Mutating a nanobody against a DUF1330 protein

The surface this nanobody covers, on a DUF1330 domain-containing protein from Gammaproteobacteria, is a patch of helices and neighboring strands bordered by loops. The effects described here come from predicted structures, and neither structures nor outcomes are measured, so real binding may differ.

Target sequence: MAAYAIVDVHIFDIADYLDYQQALGPLLREAGARYLARGGEFEVFAGHMQPERLIILEFPSHDRLRQFFQGDDYQALLPQQEACCRACVIGVSGLPEPTLP

Starting nanobody: QVQLVESGGGLVQAGGSLRLSCAASGITIISYIMGWYRQAPGKERELVAGILILSNLTYYADSVKGRFTISRDNAKNTVYLQMNSLKPEDTAVYYCAAHDAGFDSSDYWGQGTQVTVSS

The predicted pose of the binder on its target:
């Protein structure tokens, strides 16, 4: 059962952010993550959300998502992340895959 | 099909100015980090200027601060690099790039435009 990381990133240093992306990418790939949204256009239809750049990542399971974000490799990158951006990350479990007739 | 097409390069005397253009098609630049890179012979490609269009955040390499200005025209889906007070050290092929938020970013690159600054 898949799980999803919903990420909102406020970037304040472009060069450091591009370097951070290059460091993070291989780790996400090893965790089995894939993109569903990669900072494209968004609209706020209701509420007080003020996102800047929305990313949606699919993980094979909630356990894999949790292991990634609580894992040593991701945690070691947090100082580099903090140098270039502020991020909000929420993990949410997906629904069971429907059985087709 | 995504295309980034640079123009405006050429030969210029030291102290002169050039304006580079990067016309994008197949993407809307508003959703991207747009960057100007340069590569001199025998050297690695370096980022000289960048812009996150939604927030107007800009970046300049120390070697070009105060001399280069990145800008855009969203209606023309185009970014510009105004290069003033050019030095022989600025001689390079200049590339436009578009970066999304992806961590193995699907970067799009132009073919490059030559800038040559003679002393």
């Amino acid at each position: 059962m898949a799980a999803y990381a919903i990420v909102d990133v406020h970037i304040f240093d472009i060069a450091d952010y591009l370097d951070y992306q290059q460091a993070l990418g291989p780790l996400l790939r090893e965790a089995g993550a894939r993109y569903l949204a990669r900072g494209g256009e968004f609209e706020v239809f209701a509420g007080h959300m003020q996102p800047e750049r929305l990313i949606i990542l699919e993980f094979p399971s909630h356990d894999r998502l949790r292991q990634f974000f609580q894992g040593d490799d991701y945690q070691a990158l947090l100082p580099q992340q903090e140098a270039c951006c502020r991020a909000c990350v929420i993990g949410v479990s997906g629904l069971p895959e429907p059985t087709l007739p | 099909q995504v295309q980034l097409v640079e123009s405006g390069g050429g030969l210029v005397q030291a102290g002169g100015s050039l304006r580079l253009s990067c016309a994008a098609s197949g993407i809307t630049i508003i959703s991207y980090i747009m960057g100007w890179y340069r590569q001199a012979p025998g050297k690695e490609r370096e980022l000289v200027a960048g812009i996150l269009i939604l927030s107007n955040l800009t970046y300049y390499a120390d070697s070009v601060k105060g001399r280069f200005t990145i800008s855009r025209d969203n209606a023309k889906n185009t970014v510009y690099l105004q290069m003033n007070s050019l030095k022989p050290e600025d001689t390079a092929v200049y590339y436009c790039a578009a970066h999304d938020a992806g961590f193995d970013s699907s970067d799009y690159w132009g073919q490059g435009t030559q800038v040559t600054v003679s002393s």

Numbering runs sequentially along each chain, not by an antibody scheme. At the start, the binder's CDR2 lies against target I11, F12, I14 and A15, its CDR1 touches target Y17, and its CDR3 reaches target Q21, L24, L28, Y35 and R38. Mutations are always in the binder, and each round is compared with the current lead, initially this starting design.

The first round introduces D100E/A101Q, and the predicted outcome for binding is essentially no change. The longer E100 gives up the aspartate's salt bridge with target R38, and both positions lose their backbone hydrogen bonds to target Q21. These bonds appear dispensable in this pose. The starting design remains the lead.

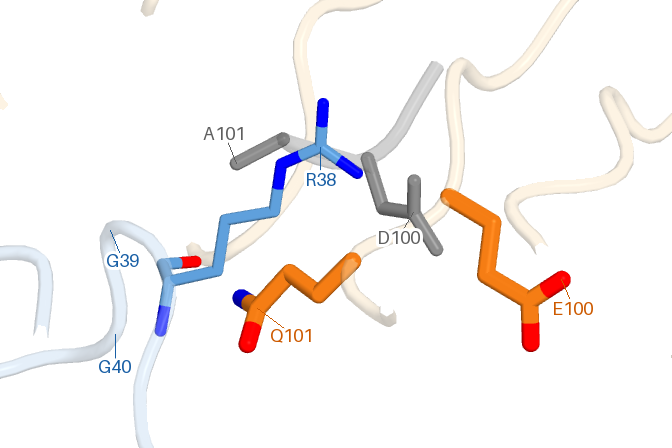
D100E/A101Q near target R38, G39 and G40, with the old binder laid onto the new pose, old side chains in gray, new ones in orange and target residues in blue. These views use one predicted model apiece and draw its polar contacts as dashes; the text counts only contacts that most of the models share.

S55T/D100S/F103W/S105P is worth a look, because it is predicted to improve binding. F103 rested against target Q21, L24, G25, L28 and Y35. W103 reaches further, to strand residues V7, V9, I55 and V89 and to Y17 and F69, while keeping L24 and L28. Its larger ring plausibly fills a hydrophobic pocket, though it shares the credit with the other mutations. P105 now leans on target Q21 and Q22, S100 keeps the backbone bond to Q21 without the R38 salt bridge, and T55 replaces a hydrogen bond to target E52 with packing. This variant becomes the current lead.

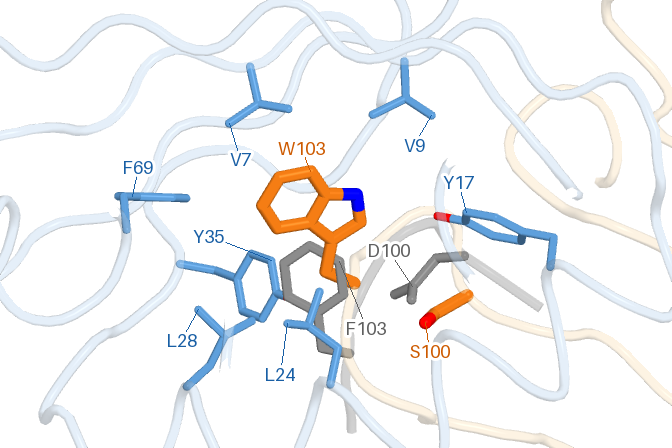
F103W and D100S, with target V7, V9, Y17, L24, L28, Y35 and F69.

S31A/T55V/T58G/Y59R is expected to lower affinity. R59 keeps the tyrosine's contact with target I14 but loses A15, and V55 draws away from target E52. Positions 31 and 58 contributed little contact beforehand. Thinner packing along CDR2 may be the cost, and the lead is unchanged.

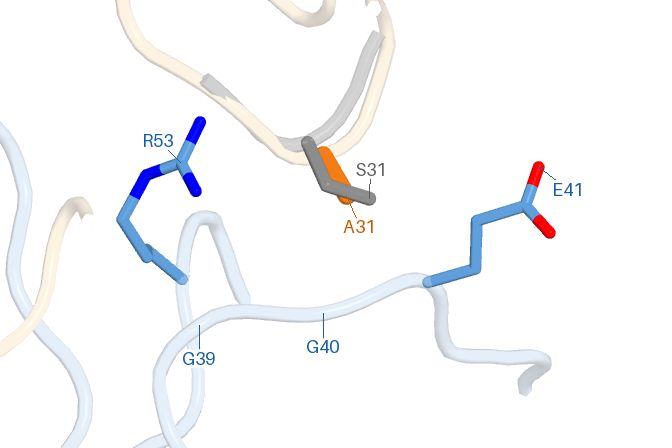
S31A beside target G39, G40, E41 and R53.

Modelled in complex with the target, A101S/W103Q seems a weaker binder. Q103 leaves the pocket for target R29, and the backbone bonds from binder positions 100 to 102 to target Y17 and Q21 disappear. A polar amide is probably a poor substitute for a large ring among hydrophobic side chains. Neither mutation is kept.

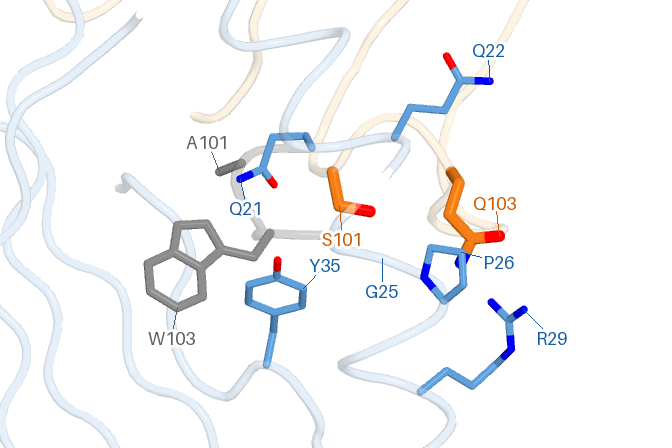
W103Q/A101S near target Q21, Q22, G25, P26, R29 and Y35, with the old binder laid onto the new pose.

For T55Y/L57Y/A101Y/D104F, predicted affinity declines sharply. Binder D104 formed a salt bridge with target R38 and hydrogen bonds with Y35. F104 adds packing against target L28 and R29 but cannot pair with the arginine. Y57 keeps target F12 while losing I11 and I14, and binder W103 loses some pocket contacts. New contacts from Y55 and Y101 apparently do not compensate, so the lead stands.

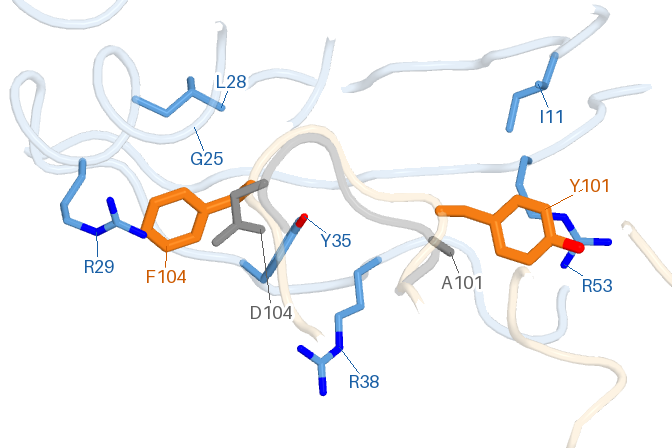
D104F and A101Y, with target I11, G25, L28, R29, Y35, R38 and R53.

Our model suggests that I33L/L52M/T55L/T58A severely hinders recognition. In the lead, I33 sits against target Y17, L52 against I11 and T55 against E52. The variant cannot be placed reliably, so there are no new contacts to explain the drop. Even conservative swaps may disturb a close fit, and these are discarded.

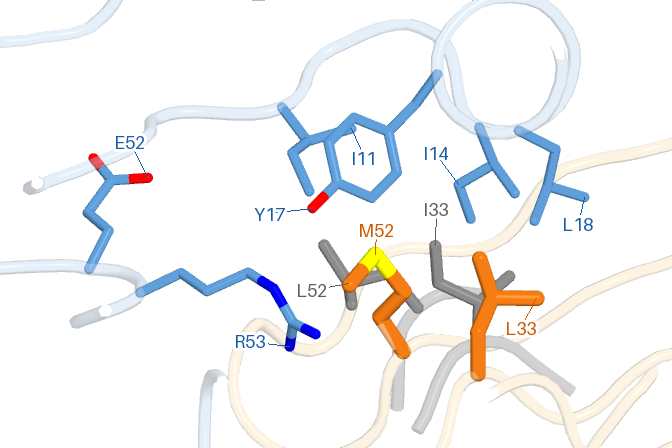
I33L and L52M, with target I11, I14, Y17, L18, E52 and R53.

The next change is S100L/P105Y, and the computed outcome is a decline. L100 trades the backbone bond to target Q21 for contacts with R38 and R53, while Y105 abandons the proline's place on Q21 and Q22. Binder A101 also loses its bond to target Y17. CDR3 seems to shift away from the helix, and the lead is retained.

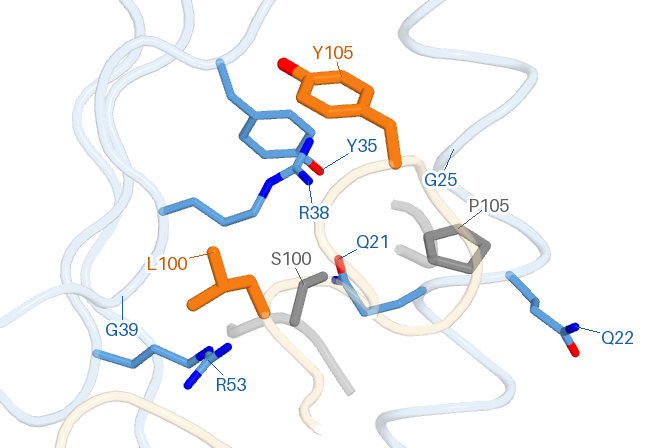
S100L/P105Y, with target Q21, Q22, G25, Y35, R38, G39 and R53.

Y59R/S106P merits a look, because it is predicted to impair binding greatly. R59 keeps target I14 and A15 and even gains a salt bridge with D13, while position 106 only grazes R38 before and after. The minor losses elsewhere do not explain so large a drop. Proline may restrict the loop, although both variants carrying R59 fare poorly. The pair is dropped.

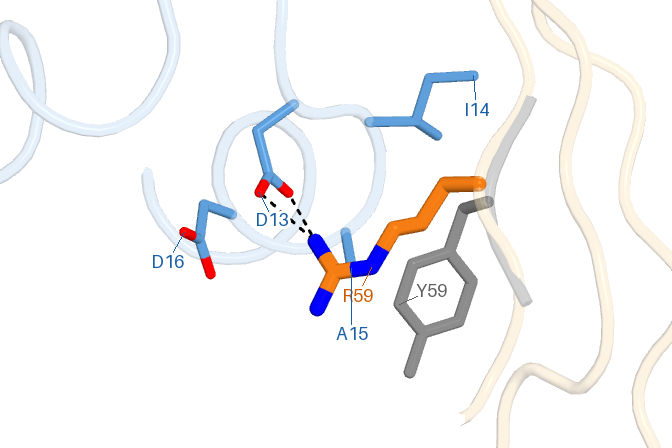
Y59R beside target D13, I14, A15 and D16.

I33F/P105A is expected to lower affinity sharply. It alters the side chains that meet target Y17 and Q21/Q22, and the predicted complex is too uncertain to interpret. Crowding by phenylalanine or loss of proline's rigidity could be responsible. The lead stays.

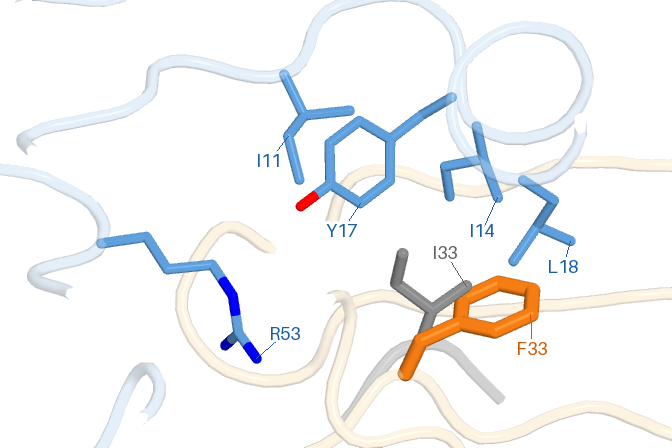
I33F, with target I11, I14, Y17, L18 and R53.

The modelled S31D/L54E/P105D/S106D variant seems about equal to the lead as a binder. E54, D105 and D106 form new salt bridges with target R53, R29 and R38, respectively, while some CDR3 packing is lost. Exposed charge pairs often gain little, since both partners must shed water. These mutations are not carried forward.

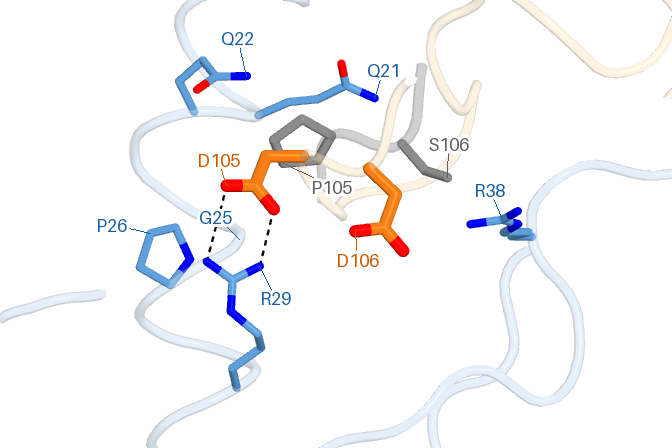
P105D and S106D, with target Q21, Q22, G25, P26, R29 and R38.

For I53V/G102A, predicted affinity improves. A102 preserves the glycine's backbone bonds to target Y17 and Q21, and its methyl group now nestles against Y35, R38 and I55. Binder position 53 has no lasting target contact in either form. Filling a small gap at 102 is thus the likelier cause, though it is not tested alone. The variant becomes the current lead.

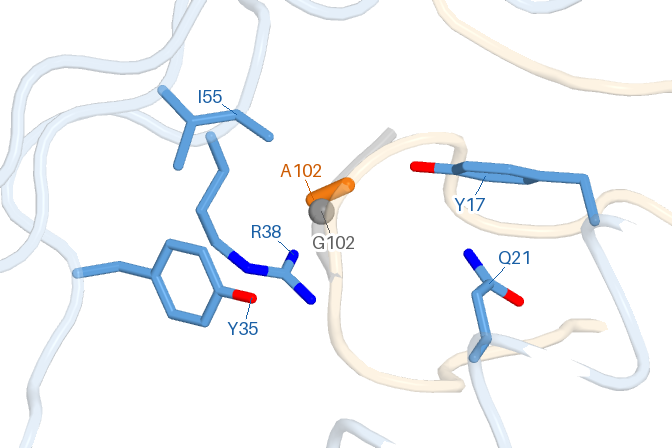
G102A among target Y17, Q21, Y35, R38 and I55.

Our model suggests that T55N/S100R scarcely affects recognition. N55 lets go of target E52, and R100 exchanges the backbone bond to Q21 for packing against target R38, despite their like charges. A new backbone bond from binder D104 to Q21 may offset this. The lead is unchanged.

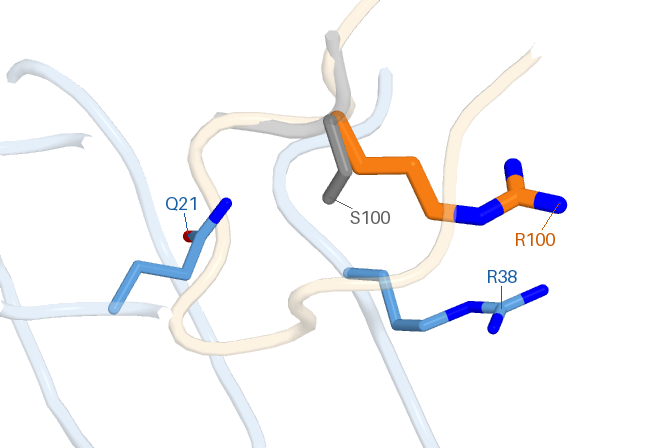
S100R beside target Q21 and R38.

Another round brings in G50M/S100Q, and the predicted outcome is a steep decline. G50 lies just at the edge of target I14 and S100 bonds to Q21, but the variant has no dependable pose for comparison. Since arginine is tolerated at 100, size there is an unlikely explanation, and methionine may lack room at 50. Both are set aside.

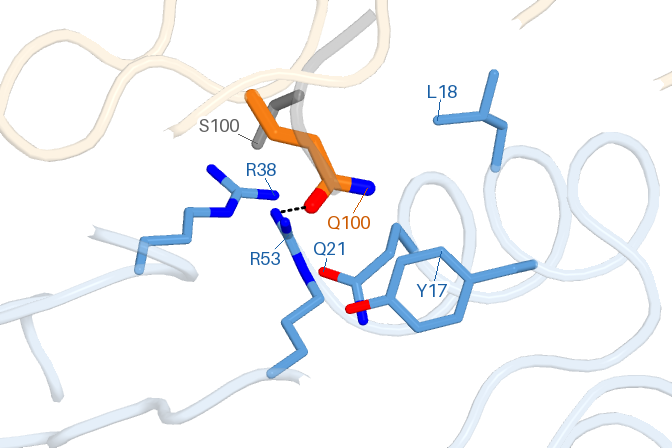
S100Q, with target Y17, L18, Q21, R38 and R53.

L57F/S100T deserves a look, because it is predicted to weaken binding considerably. F57 keeps target F12 and I14 but loses I11, as tyrosine did, and T100 loses the backbone bond to Q21. Leucine may fit this spot better than a flat ring, though neither aromatic is tested alone. The lead holds.

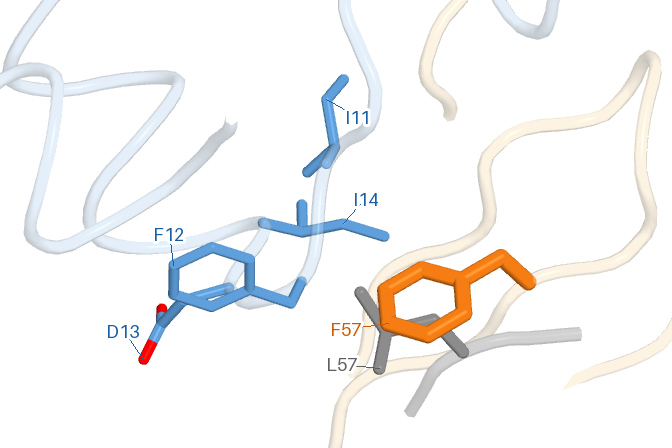
L57F beside target I11, F12, D13 and I14.

S31L/D107S is expected to raise affinity. Where S31 only brushed target R53, L31 forms a backbone hydrogen bond to it and rests on G40, whose lack of a side chain plausibly leaves room for leucine. Position 107 stays out of steady contact, so any effect there would be indirect. Binder D104 also gains a backbone bond to target Q21. This becomes the current lead.

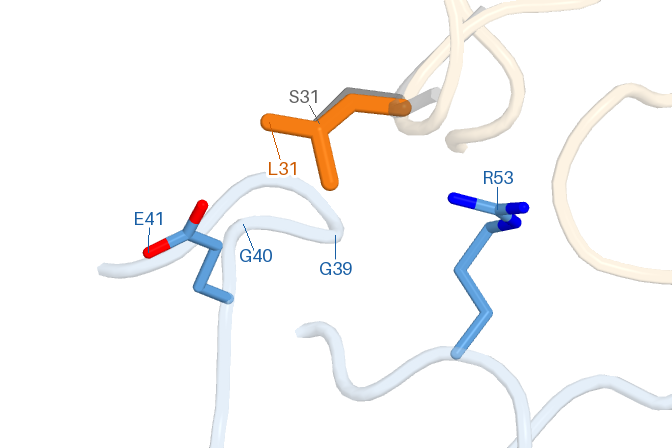
S31L beside target G39, G40, E41 and R53.

In the modelled complex, L31F/L54F seems much the same as a binder. F31 covers target G40 and E41 but loses the bond to R53, while F54 gains packing against F42 and E52. The gains and the loss may cancel, and the lead is kept.

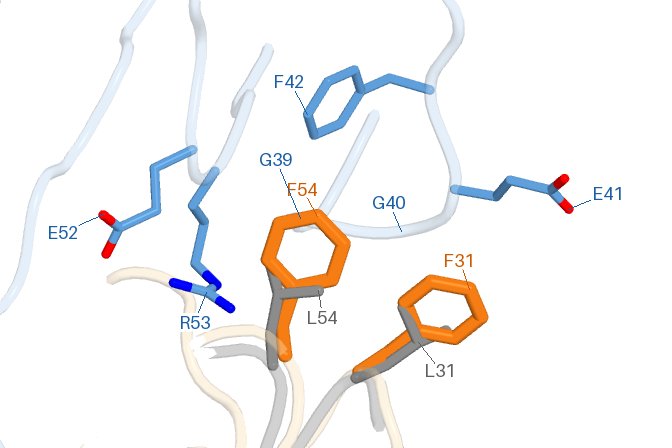
L31F/L54F, with target G39, G40, E41, F42, E52 and R53.

The best design overall carries S31L/I53V/S55T/D100S/G102A/F103W/S105P/D107S. It has a confidently modelled interface and is predicted to bind far better than the start.

Final nanobody: QVQLVESGGGLVQAGGSLRLSCAASGITIILYIMGWYRQAPGKERELVAGILVLTNLTYYADSVKGRFTISRDNAKNTVYLQMNSLKPEDTAVYYCAAHSAAWDPSSYWGQGTQVTVSS

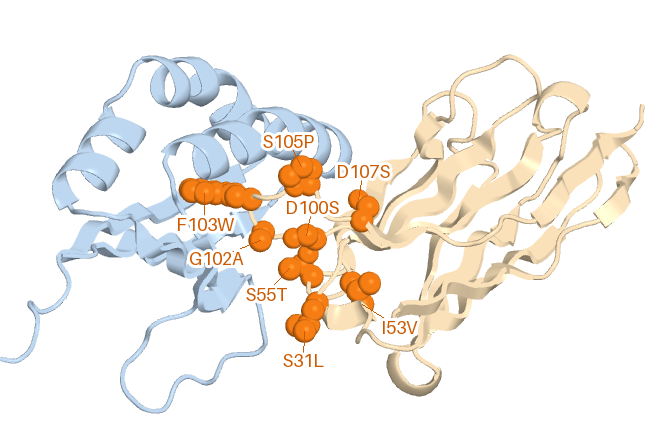
The whole final complex, with the target in pale blue, the binder in pale orange and side chains that differ from the start as orange spheres.

For this target, the predictions favor an interface centered on CDR3. They favor tryptophan at binder position 103, in the pocket lined by target V7, V9, Y17, L24, L28, I55 and F69. Beside it, a small alanine at 102 packs closely while its backbone bonds to target Y17 and Q21, and aspartate at 104 engages target Y35 and R38. Proline at 105 suits the helix surface. Around this core, they favor binder I33, L52, L57 and Y59 over the target stretch from I11 to Y17, and leucine at 31 against target G40.

Extra surface salt bridges bring no predicted gain. The changes to avoid, with the caution that each appears only in combination, are a polar side chain at 103, loss of the acid at 104, aromatics at 57, arginine at 59, bulk at 50 and replacement of I33.